# Reading a nanobody interface, one replacement at a time

An arginine sits on a strand of our target, a PASTA domain-containing protein, among aromatic and aliphatic side chains. We follow a series of nanobody designs against this surface. Nothing here is measured: structures and binding effects alike are computational predictions.

The target sequence is MAKTHTAQISPARGPWVLYVVLLNAPGVPWPEYEFAPGETVPTLAERSRALNALGYVFTDGTEWRWNEVTVTPGDPTSAVRLFASIEVEEASG

The starting nanobody is QLQLVESGGGLVQAGGSMRLSCAASRNFDIPGVGWHRQAPGKQRELVAKIIFTITDYADSVKGRFTISRDNTKNTVYLQMNSLKVEDTAVYYCAAGEPPSQDDYWGQGTQVTVSS

The two are predicted to dock like this:
């Protein structure tokens, strides 16, 4: 069974960043790709190219899932953080 | 300045359960929070991580440990079940803004699992 990981995109400190979460790799920075500055959400093609550049591919049959979280819990005027996640695998060869 | 303080550690028999808590000193809006551990003579390892609403675990604890967070209490939890002697370690809470992993650290709490 191929080992899967979670990749995410989020607008960390301004630009959107794609990264692959590696839990069992102590001392190894997570693979990351910073998209060009701007307010536009990276397109599906841009995300795929970034992921491939990091050496990963989507797990077959998966799609990006979008979520939001509030910055200040219980405050209906709170800013929100948007993010998306997908399952990925290391690319063959 | 964010401060993290762990609690809930102690001595437990193998097969037992324990819950660790990590309290933040102020509003805790950092998307990445996690638990690490360091056994004597070993390198610190990541145990469990929440990134936004998605959780992941080290293979060695998957199925036995559960990480959770309660943002209204500014607290992160680690529920540890089916404890083994090899889980003995100092457990650290850490938080960071992804892809940065661990910008803030607690001082640690000792967990000792006896056979």
């Amino acid at each position: 069974m191929a080992k899967t990981h979670t990749a995410q995109i989020s607008p960390a400190r301004g630009p959107w960043v794609l990264y692959v979460v590696l839990l069992n790799a102590p001392g190894v920075p997570w693979p990351e790709y910073e998209f060009a500055p701007g307010e536009t959400v990276p397109t599906l093609a841009e995300r795929s190219r970034a992921l491939n550049a990091l050496g990963y591919v989507f797990t077959d049959g998966t799609e990006w899932r979008w979520n939001e979280v509030t910055v200040t819990p219980g405050d209906p005027t709170s800013a929100v953080r948007l993010f998306a996640s997908i399952e990925v695998e290391e690319a063959s060869g | 300045q964010l401060q993290l303080v762990e609690s809930g550690g102690g001595l437990v028999q193998a097969g037992g359960s324990m819950r660790l808590s990590c309290a933040a000193s102020r509003n805790f809006d950092i998307p990445g929070v996690g638990w690490h551990r360091q056994a004597p003579g070993k390198q610190r390892e990541l145990v469990a991580k929440i990134i936004f609403t998605i959780t992941d675990y080290a293979d060695s604890v998957k199925g036995r440990f559960t990480i959770s967070r309660d943002n209204t209490k500014n607290t992160v939890y680690l529920q540890m079940n089916s404890l083994k002697v090899e889980d003995t370690a100092v457990y650290y809470c850490a938080a960071g803004e992804p892809p940065s992993q661990d910008d803030y650290w607690g001082q640690g709490t000792q967990v000792t699992v006896s056979s």

Numbering runs sequentially along each chain, without an antibody scheme. Each design is made from the best so far, called the parent sequence, and only improvements carry forward.

## T to G at position 53, I to L at position 54

In the binder's CDR2, T53 touches target F83 and I54 touches target T6. Would glycine and leucine make binding weaker or stronger? Probably neither; the prediction is roughly equal. G53 has no steady contact, while L54 keeps T6 and adds target V21, so loss and gain may cancel.

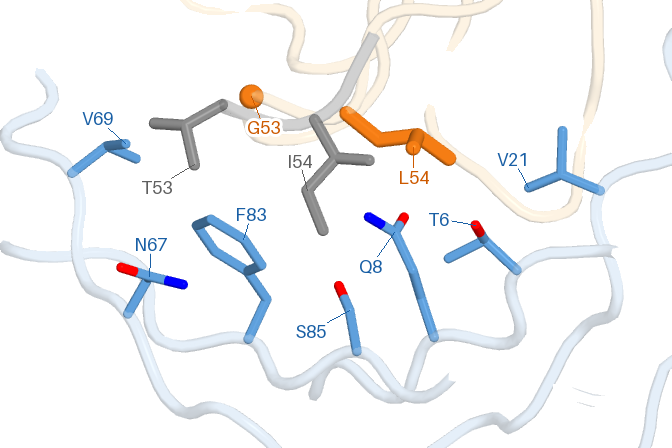
T to G at position 53 and I to L at position 54, old side chains gray and new orange, with target T6, V21 and F83 in blue. These views use one predicted model apiece and draw its polar contacts as dashes; the discussion ignores those that don't recur across predictions.

## F to V at position 52, I to N at position 54

Binder F52 lies against target S10, V69, R81 and F83. True or false: shrinking it while making I54 polar changes little. False; predicted binding deteriorates sharply, and no reliable pose emerges. Lost hydrophobic surface is a plausible cause, at either position.

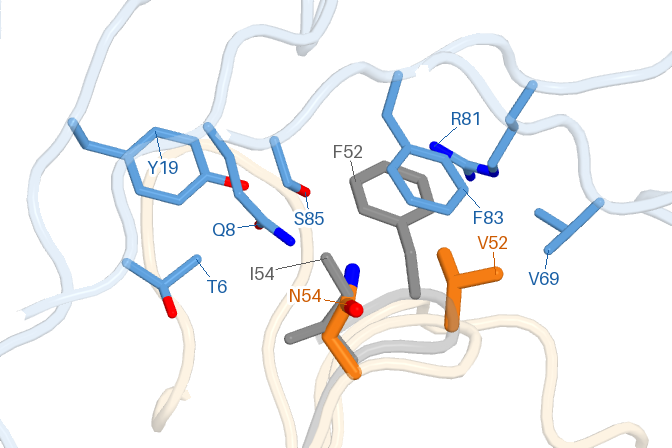
F to V at position 52 and I to N at position 54, laid onto the parent's pose beside target T6, R81 and F83.

## D to Y at position 29

In CDR1, D29 touches target V71 and makes a backbone hydrogen bond to target R81. Does tyrosine weaken or strengthen the grip? It greatly strengthens the predicted grip and joins the parent sequence.

The pose shifts. Y29 meets target V69, V71 and P73, bonding backbone to backbone with V71. Binder N27 bonds to the backbone of P73, while CDR2 gives up some packing. A ring probably suits this nonpolar patch better than a charge.

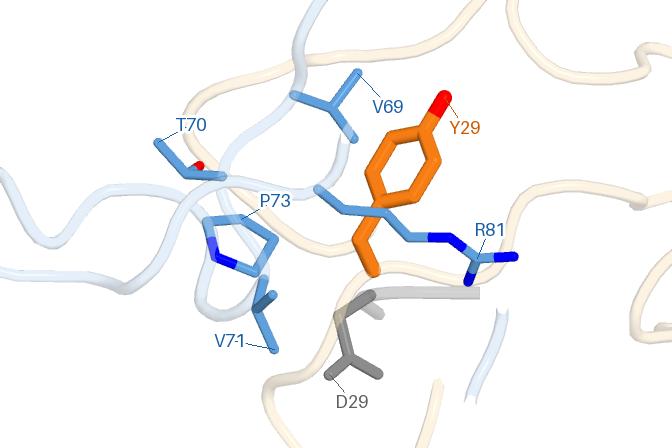
D to Y at position 29, with target V69, V71 and P73.

## P to D at position 31, P to F at position 98

P31 in CDR1 grazes target R81, and P98 in CDR3 rests on target Y19. Would replacing both give weaker or stronger binding? Much weaker, by prediction. D31 forms a salt bridge with R81 and F98 adds target V17, but binder E97 loses its own bridge to R81. New contacts may be displacing better ones.

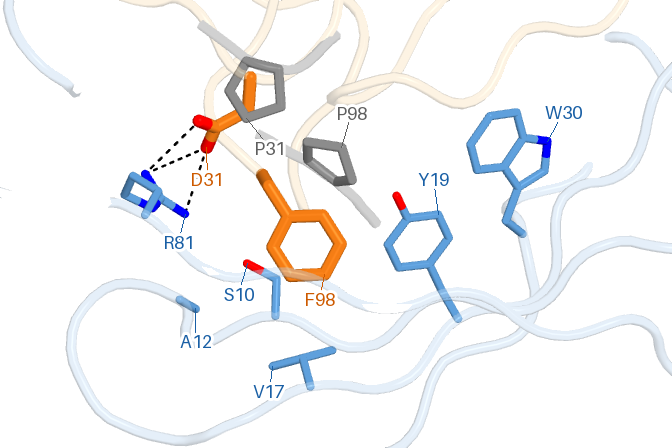
P to D at position 31 and P to F at position 98, with target V17, Y19 and R81.

## Y to V at position 29

Binder Y29 covers target V69, V71 and P73. True or false: valine serves about as well. False; predicted binding falls steeply. V29 keeps the backbone bond and touches P73 but no longer packs against either target valine, suggesting that reach matters here.

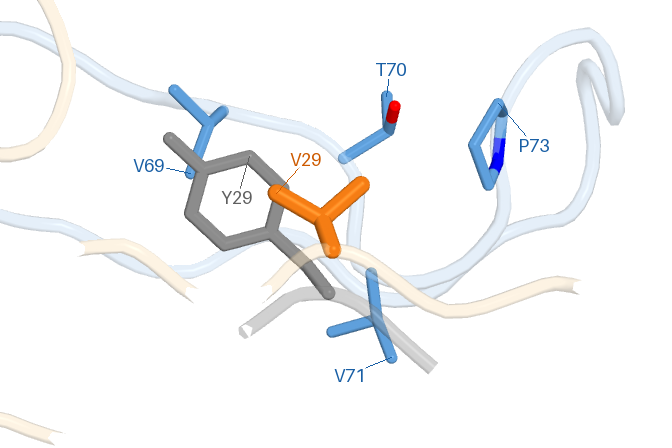
Y to V at position 29, with target V69, V71 and P73.

## I to V at position 51, F to Y at position 52

In CDR2, I51 now touches target W30, and F52 touches target S10 and F83. Do these replacements loosen or tighten the grip? They tighten it in the model, and both carry forward. V51 keeps W30, while Y52 adds hydrogen bonds to target S10 and R81. Its hydroxyl may be responsible, though this pair cannot establish that.

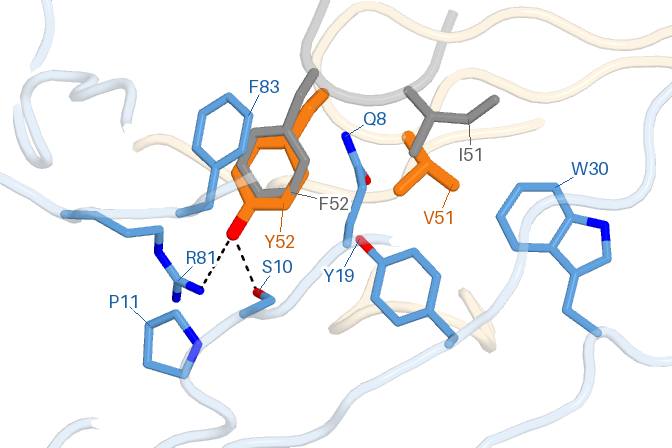
I to V at position 51 and F to Y at position 52, with target S10, W30, R81 and F83.

## Y to M at position 29, E to D at position 97

Binder Y29 lies on target V69 and V71, and E97 in CDR3 pairs with target R81. Would this design bind more weakly or more strongly? Far more weakly, the prediction says. M29 and D97 keep those interactions, so the contacts do not explain the drop.

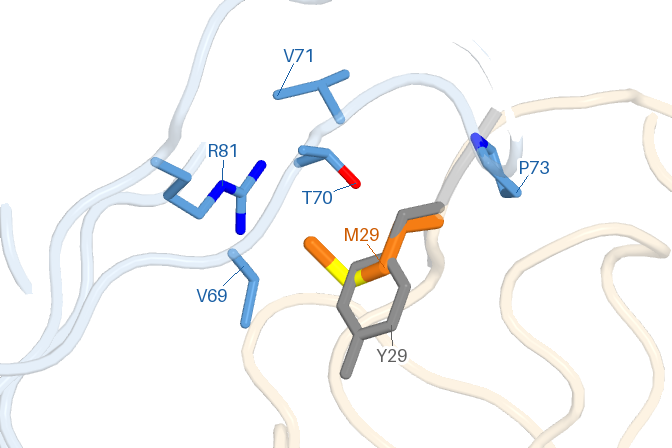
Y to M at position 29, with target V69, V71 and R81.

## Y to F at position 52

Binder Y52 hydrogen-bonds to target S10 and R81. True or false: removing its hydroxyl hardly matters. False; computed binding deteriorates. F52 still touches target S10 and F83 but forms neither bond, which supports a role for the hydroxyl.

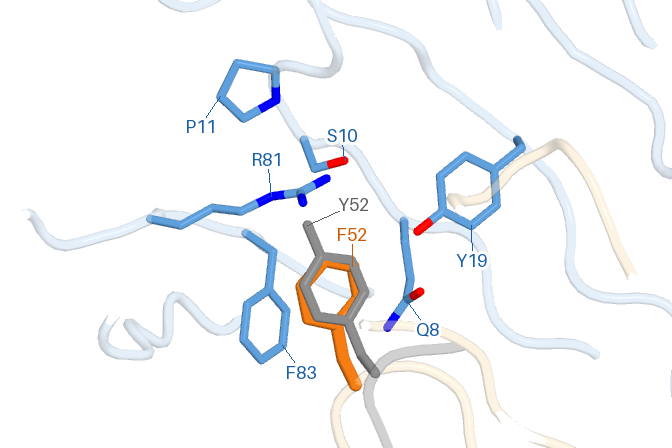
Y to F at position 52, with target S10, R81 and F83.

## I to A at position 54

Binder I54 now spans target T6, Q8, V21 and L23. Does alanine weaken or strengthen the hold? It weakens the predicted hold. A54 reaches only T6, so a methyl group is probably too small for this space.

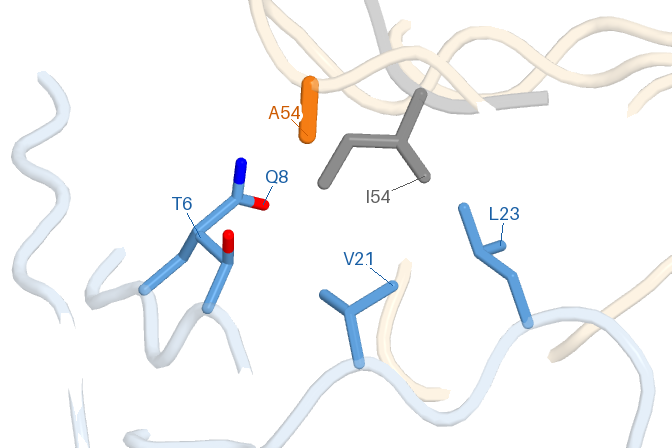
I to A at position 54, with target T6, Q8, V21 and L23.

## Q to T at position 101

Q101 in CDR3 has no lasting contact with the target. Would threonine make binding weaker or stronger? Stronger, by prediction, and T101 enters the parent sequence. It has no steady contact either. Binder F28 gains target V71 and binder N27 loses its bond to target P73, but the contacts offer no clear explanation.

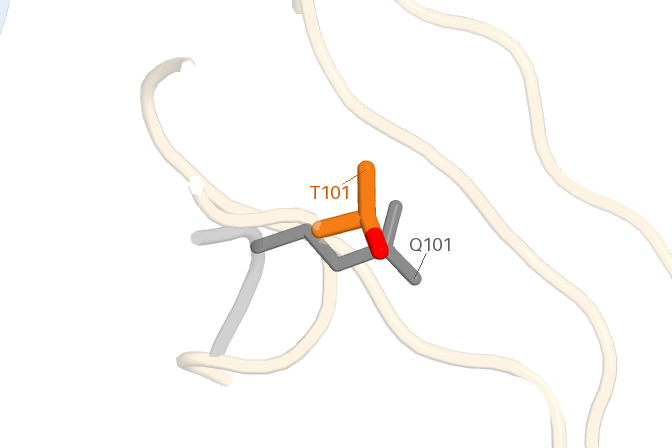
Q to T at position 101, with no target residue near enough to draw.

## P to Y at positions 98 and 99

Both CDR3 prolines touch target Y19, and P99 also meets target E32. True or false: two tyrosines make little difference. False; modelled binding is far worse. Y98 moves to target A12, Y99 adds target W30, and binder Y52 loses its bond to target S10. The rigid prolines may maintain a useful loop shape.

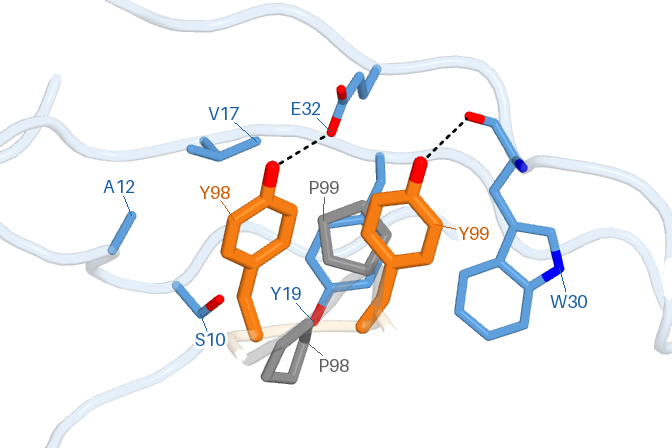
P to Y at positions 98 and 99, with target A12, Y19, W30 and E32.

## I to L at position 54

In this parent sequence, I54 touches target V21. Does leucine alone loosen or tighten the grip? It loosens the predicted grip, although L54 keeps V21 and adds target T6. The contacts do not explain this, and its earlier neutral showing involves a different parent and a second replacement.

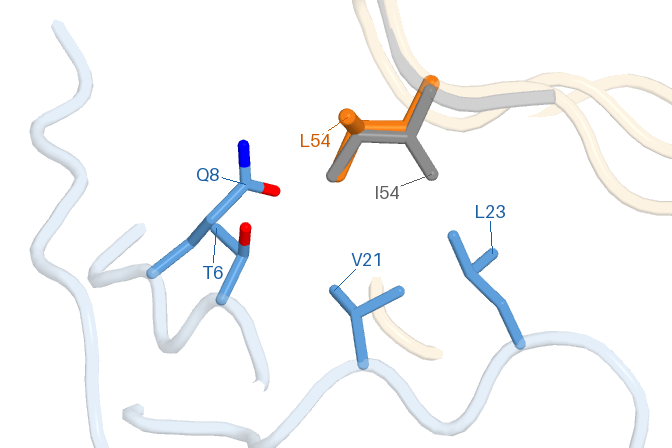
I to L at position 54, with target T6 and V21.

## P to D at position 31

Binder P31 rests against target R81. Would an acidic residue here bind more weakly or more strongly? Much more weakly, in the model. D31 finds no steady partner, and binder Y29 loses its backbone bond to target V71. Proline probably helps hold CDR1 in shape.

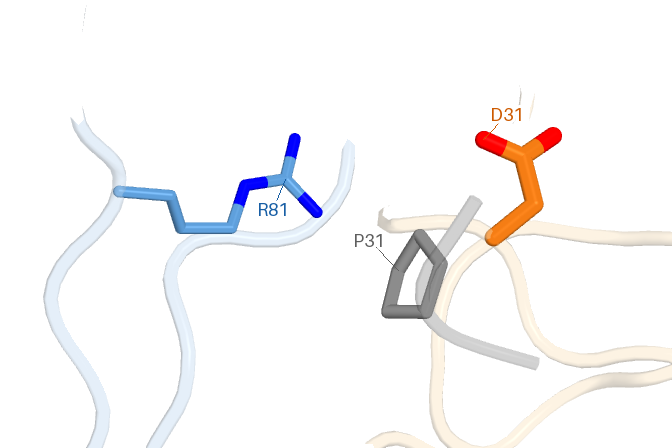
P to D at position 31, with target R81.

## P to D at position 31, I to Y at position 54

Binder P31 and I54 touch target R81 and V21, respectively. True or false: aspartate paired with tyrosine leaves binding much as it is. False; predicted binding drops heavily. Y54 adds target T6 and Q8, but CDR1 loses the same backbone bond, so D31 may well account for the fall.

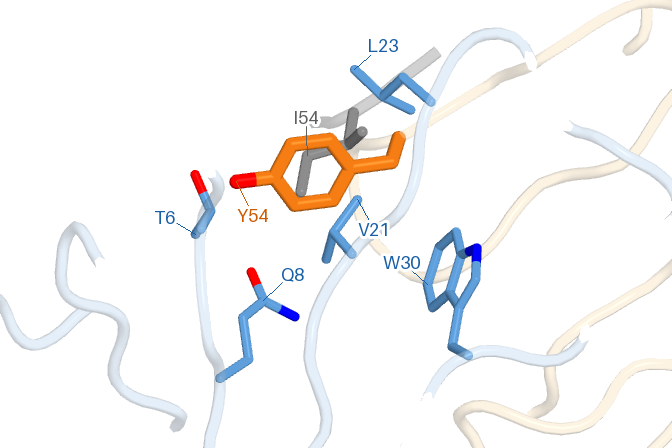
I to Y at position 54, with target T6, Q8 and V21.

## P to W at position 99

Binder P99 sits against target Y19 and E32. Does tryptophan weaken or strengthen the grip? It greatly weakens the computed grip. W99 keeps both partners and adds target V17, so the cost may lie in bulk or loop shape, which contacts alone do not reveal.

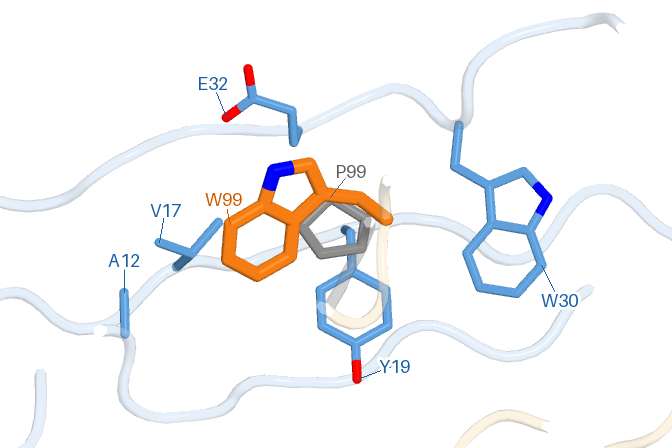
P to W at position 99, with target V17, Y19 and E32.

## Y to N at position 52

Binder Y52 bonds to target S10 and R81 and leans on target F83. Would asparagine bind more weakly or more strongly? Probably neither; the predictions are about level, and tyrosine stays. N52 bonds to target S10 and Y19 and still touches F83. Hydrogen bonding may make up for the missing ring.

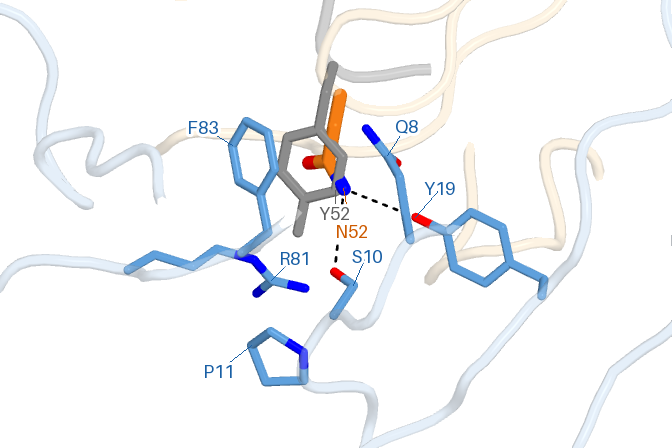
Y to N at position 52, with target S10, Y19, R81 and F83.

## N to L at position 27, A to W at position 58

N27 in CDR1 brushes target V71, T72 and P73, while A58 in CDR2 skims target P26. True or false: these replacements change binding very little. True, as predicted, and neither is kept. L27 settles on P73 and W58 on P26, contacts that may be too peripheral to matter.

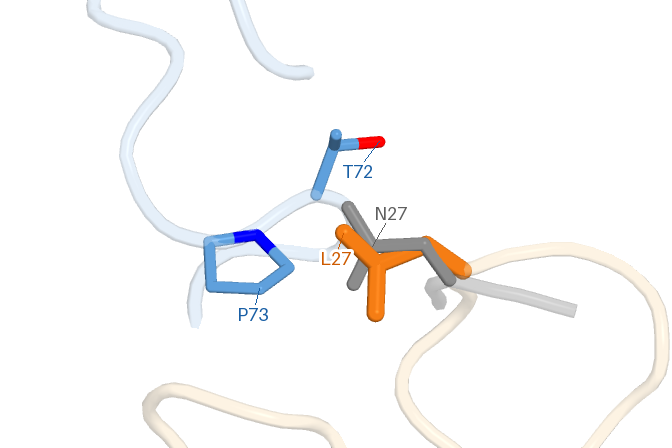
N to L at position 27, with target T72 and P73.

## D to S at position 56

D56 in CDR2 touches target L23 and hydrogen-bonds to the backbone of target N24. Does serine loosen or tighten the hold? It loosens the modelled hold. S56 only grazes target L23 and P26, and is probably too short to keep the bond.

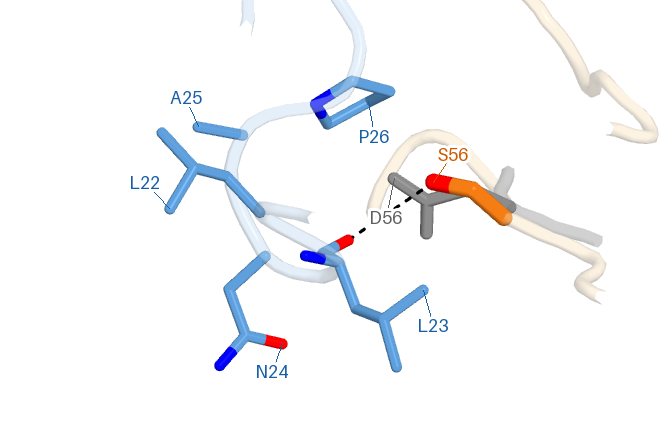
D to S at position 56, with target L23, N24 and P26.

## P to F at position 98

Binder P98 rests on target Y19. Would phenylalanine alone make binding weaker or stronger? Far weaker, by prediction. F98 keeps Y19 and adds target S10, but binder Y52 loses its bond to target R81 and binder P99 leaves target E32. The ring seems to disturb its neighbors.

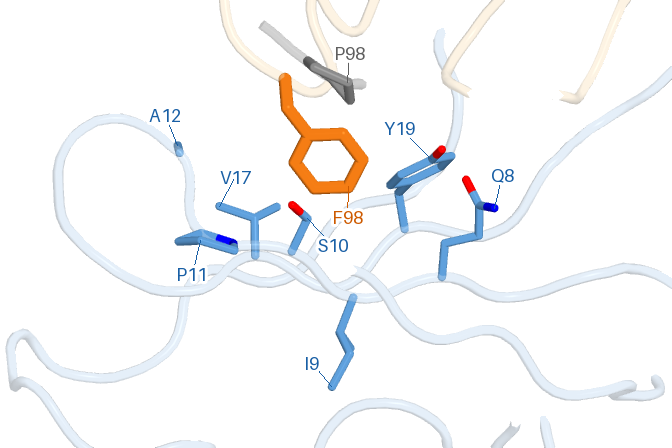
P to F at position 98, with target S10 and Y19.

## What this target wants from a binder

The best design overall is QLQLVESGGGLVQAGGSMRLSCAASRNFYIPGVGWHRQAPGKQRELVAKIVYTITDYADSVKGRFTISRDNTKNTVYLQMNSLKVEDTAVYYCAAGEPPSTDDYWGQGTQVTVSS

It carries D to Y at position 29, I to V at position 51, F to Y at position 52 and Q to T at position 101. It is predicted to bind far better than the start, with a confidently modelled interface.

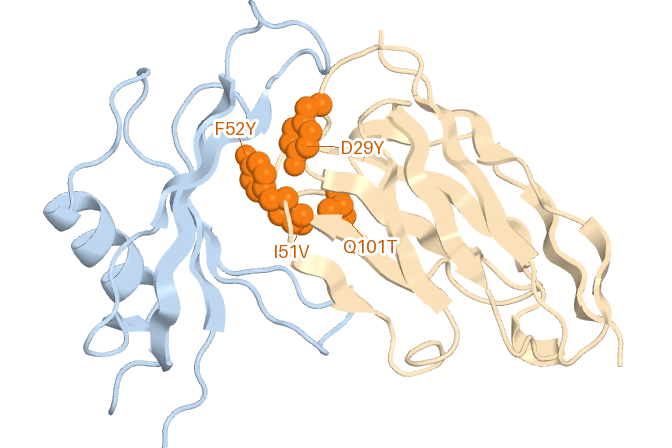
The final complex, target pale blue and binder pale orange, with side chains that differ from the start as orange spheres.

In CDR1, the predictions favor tyrosine at position 29 over target V69 and V71, and proline at 31 against target R81. In CDR2, they favor a hydrogen-bonding residue at 52, tyrosine or asparagine, that reaches target S10 and touches F83. Isoleucine at 54 suits target V21, and aspartate at 56 suits the backbone of target N24. In CDR3, they favor prolines at 98 and 99 against target Y19, and threonine at 101 for unclear reasons. The best design also retains binder V51 against target W30 and the salt bridge from binder E97 to target R81, though neither position is tested alone.

The predictions argue against aspartate or valine at 29, shrinking 54 or 56, aspartate at 31, and bulky aromatics in place of the CDR3 prolines. On this surface, an extra contact seldom appears to repay disturbing a loop that already fits.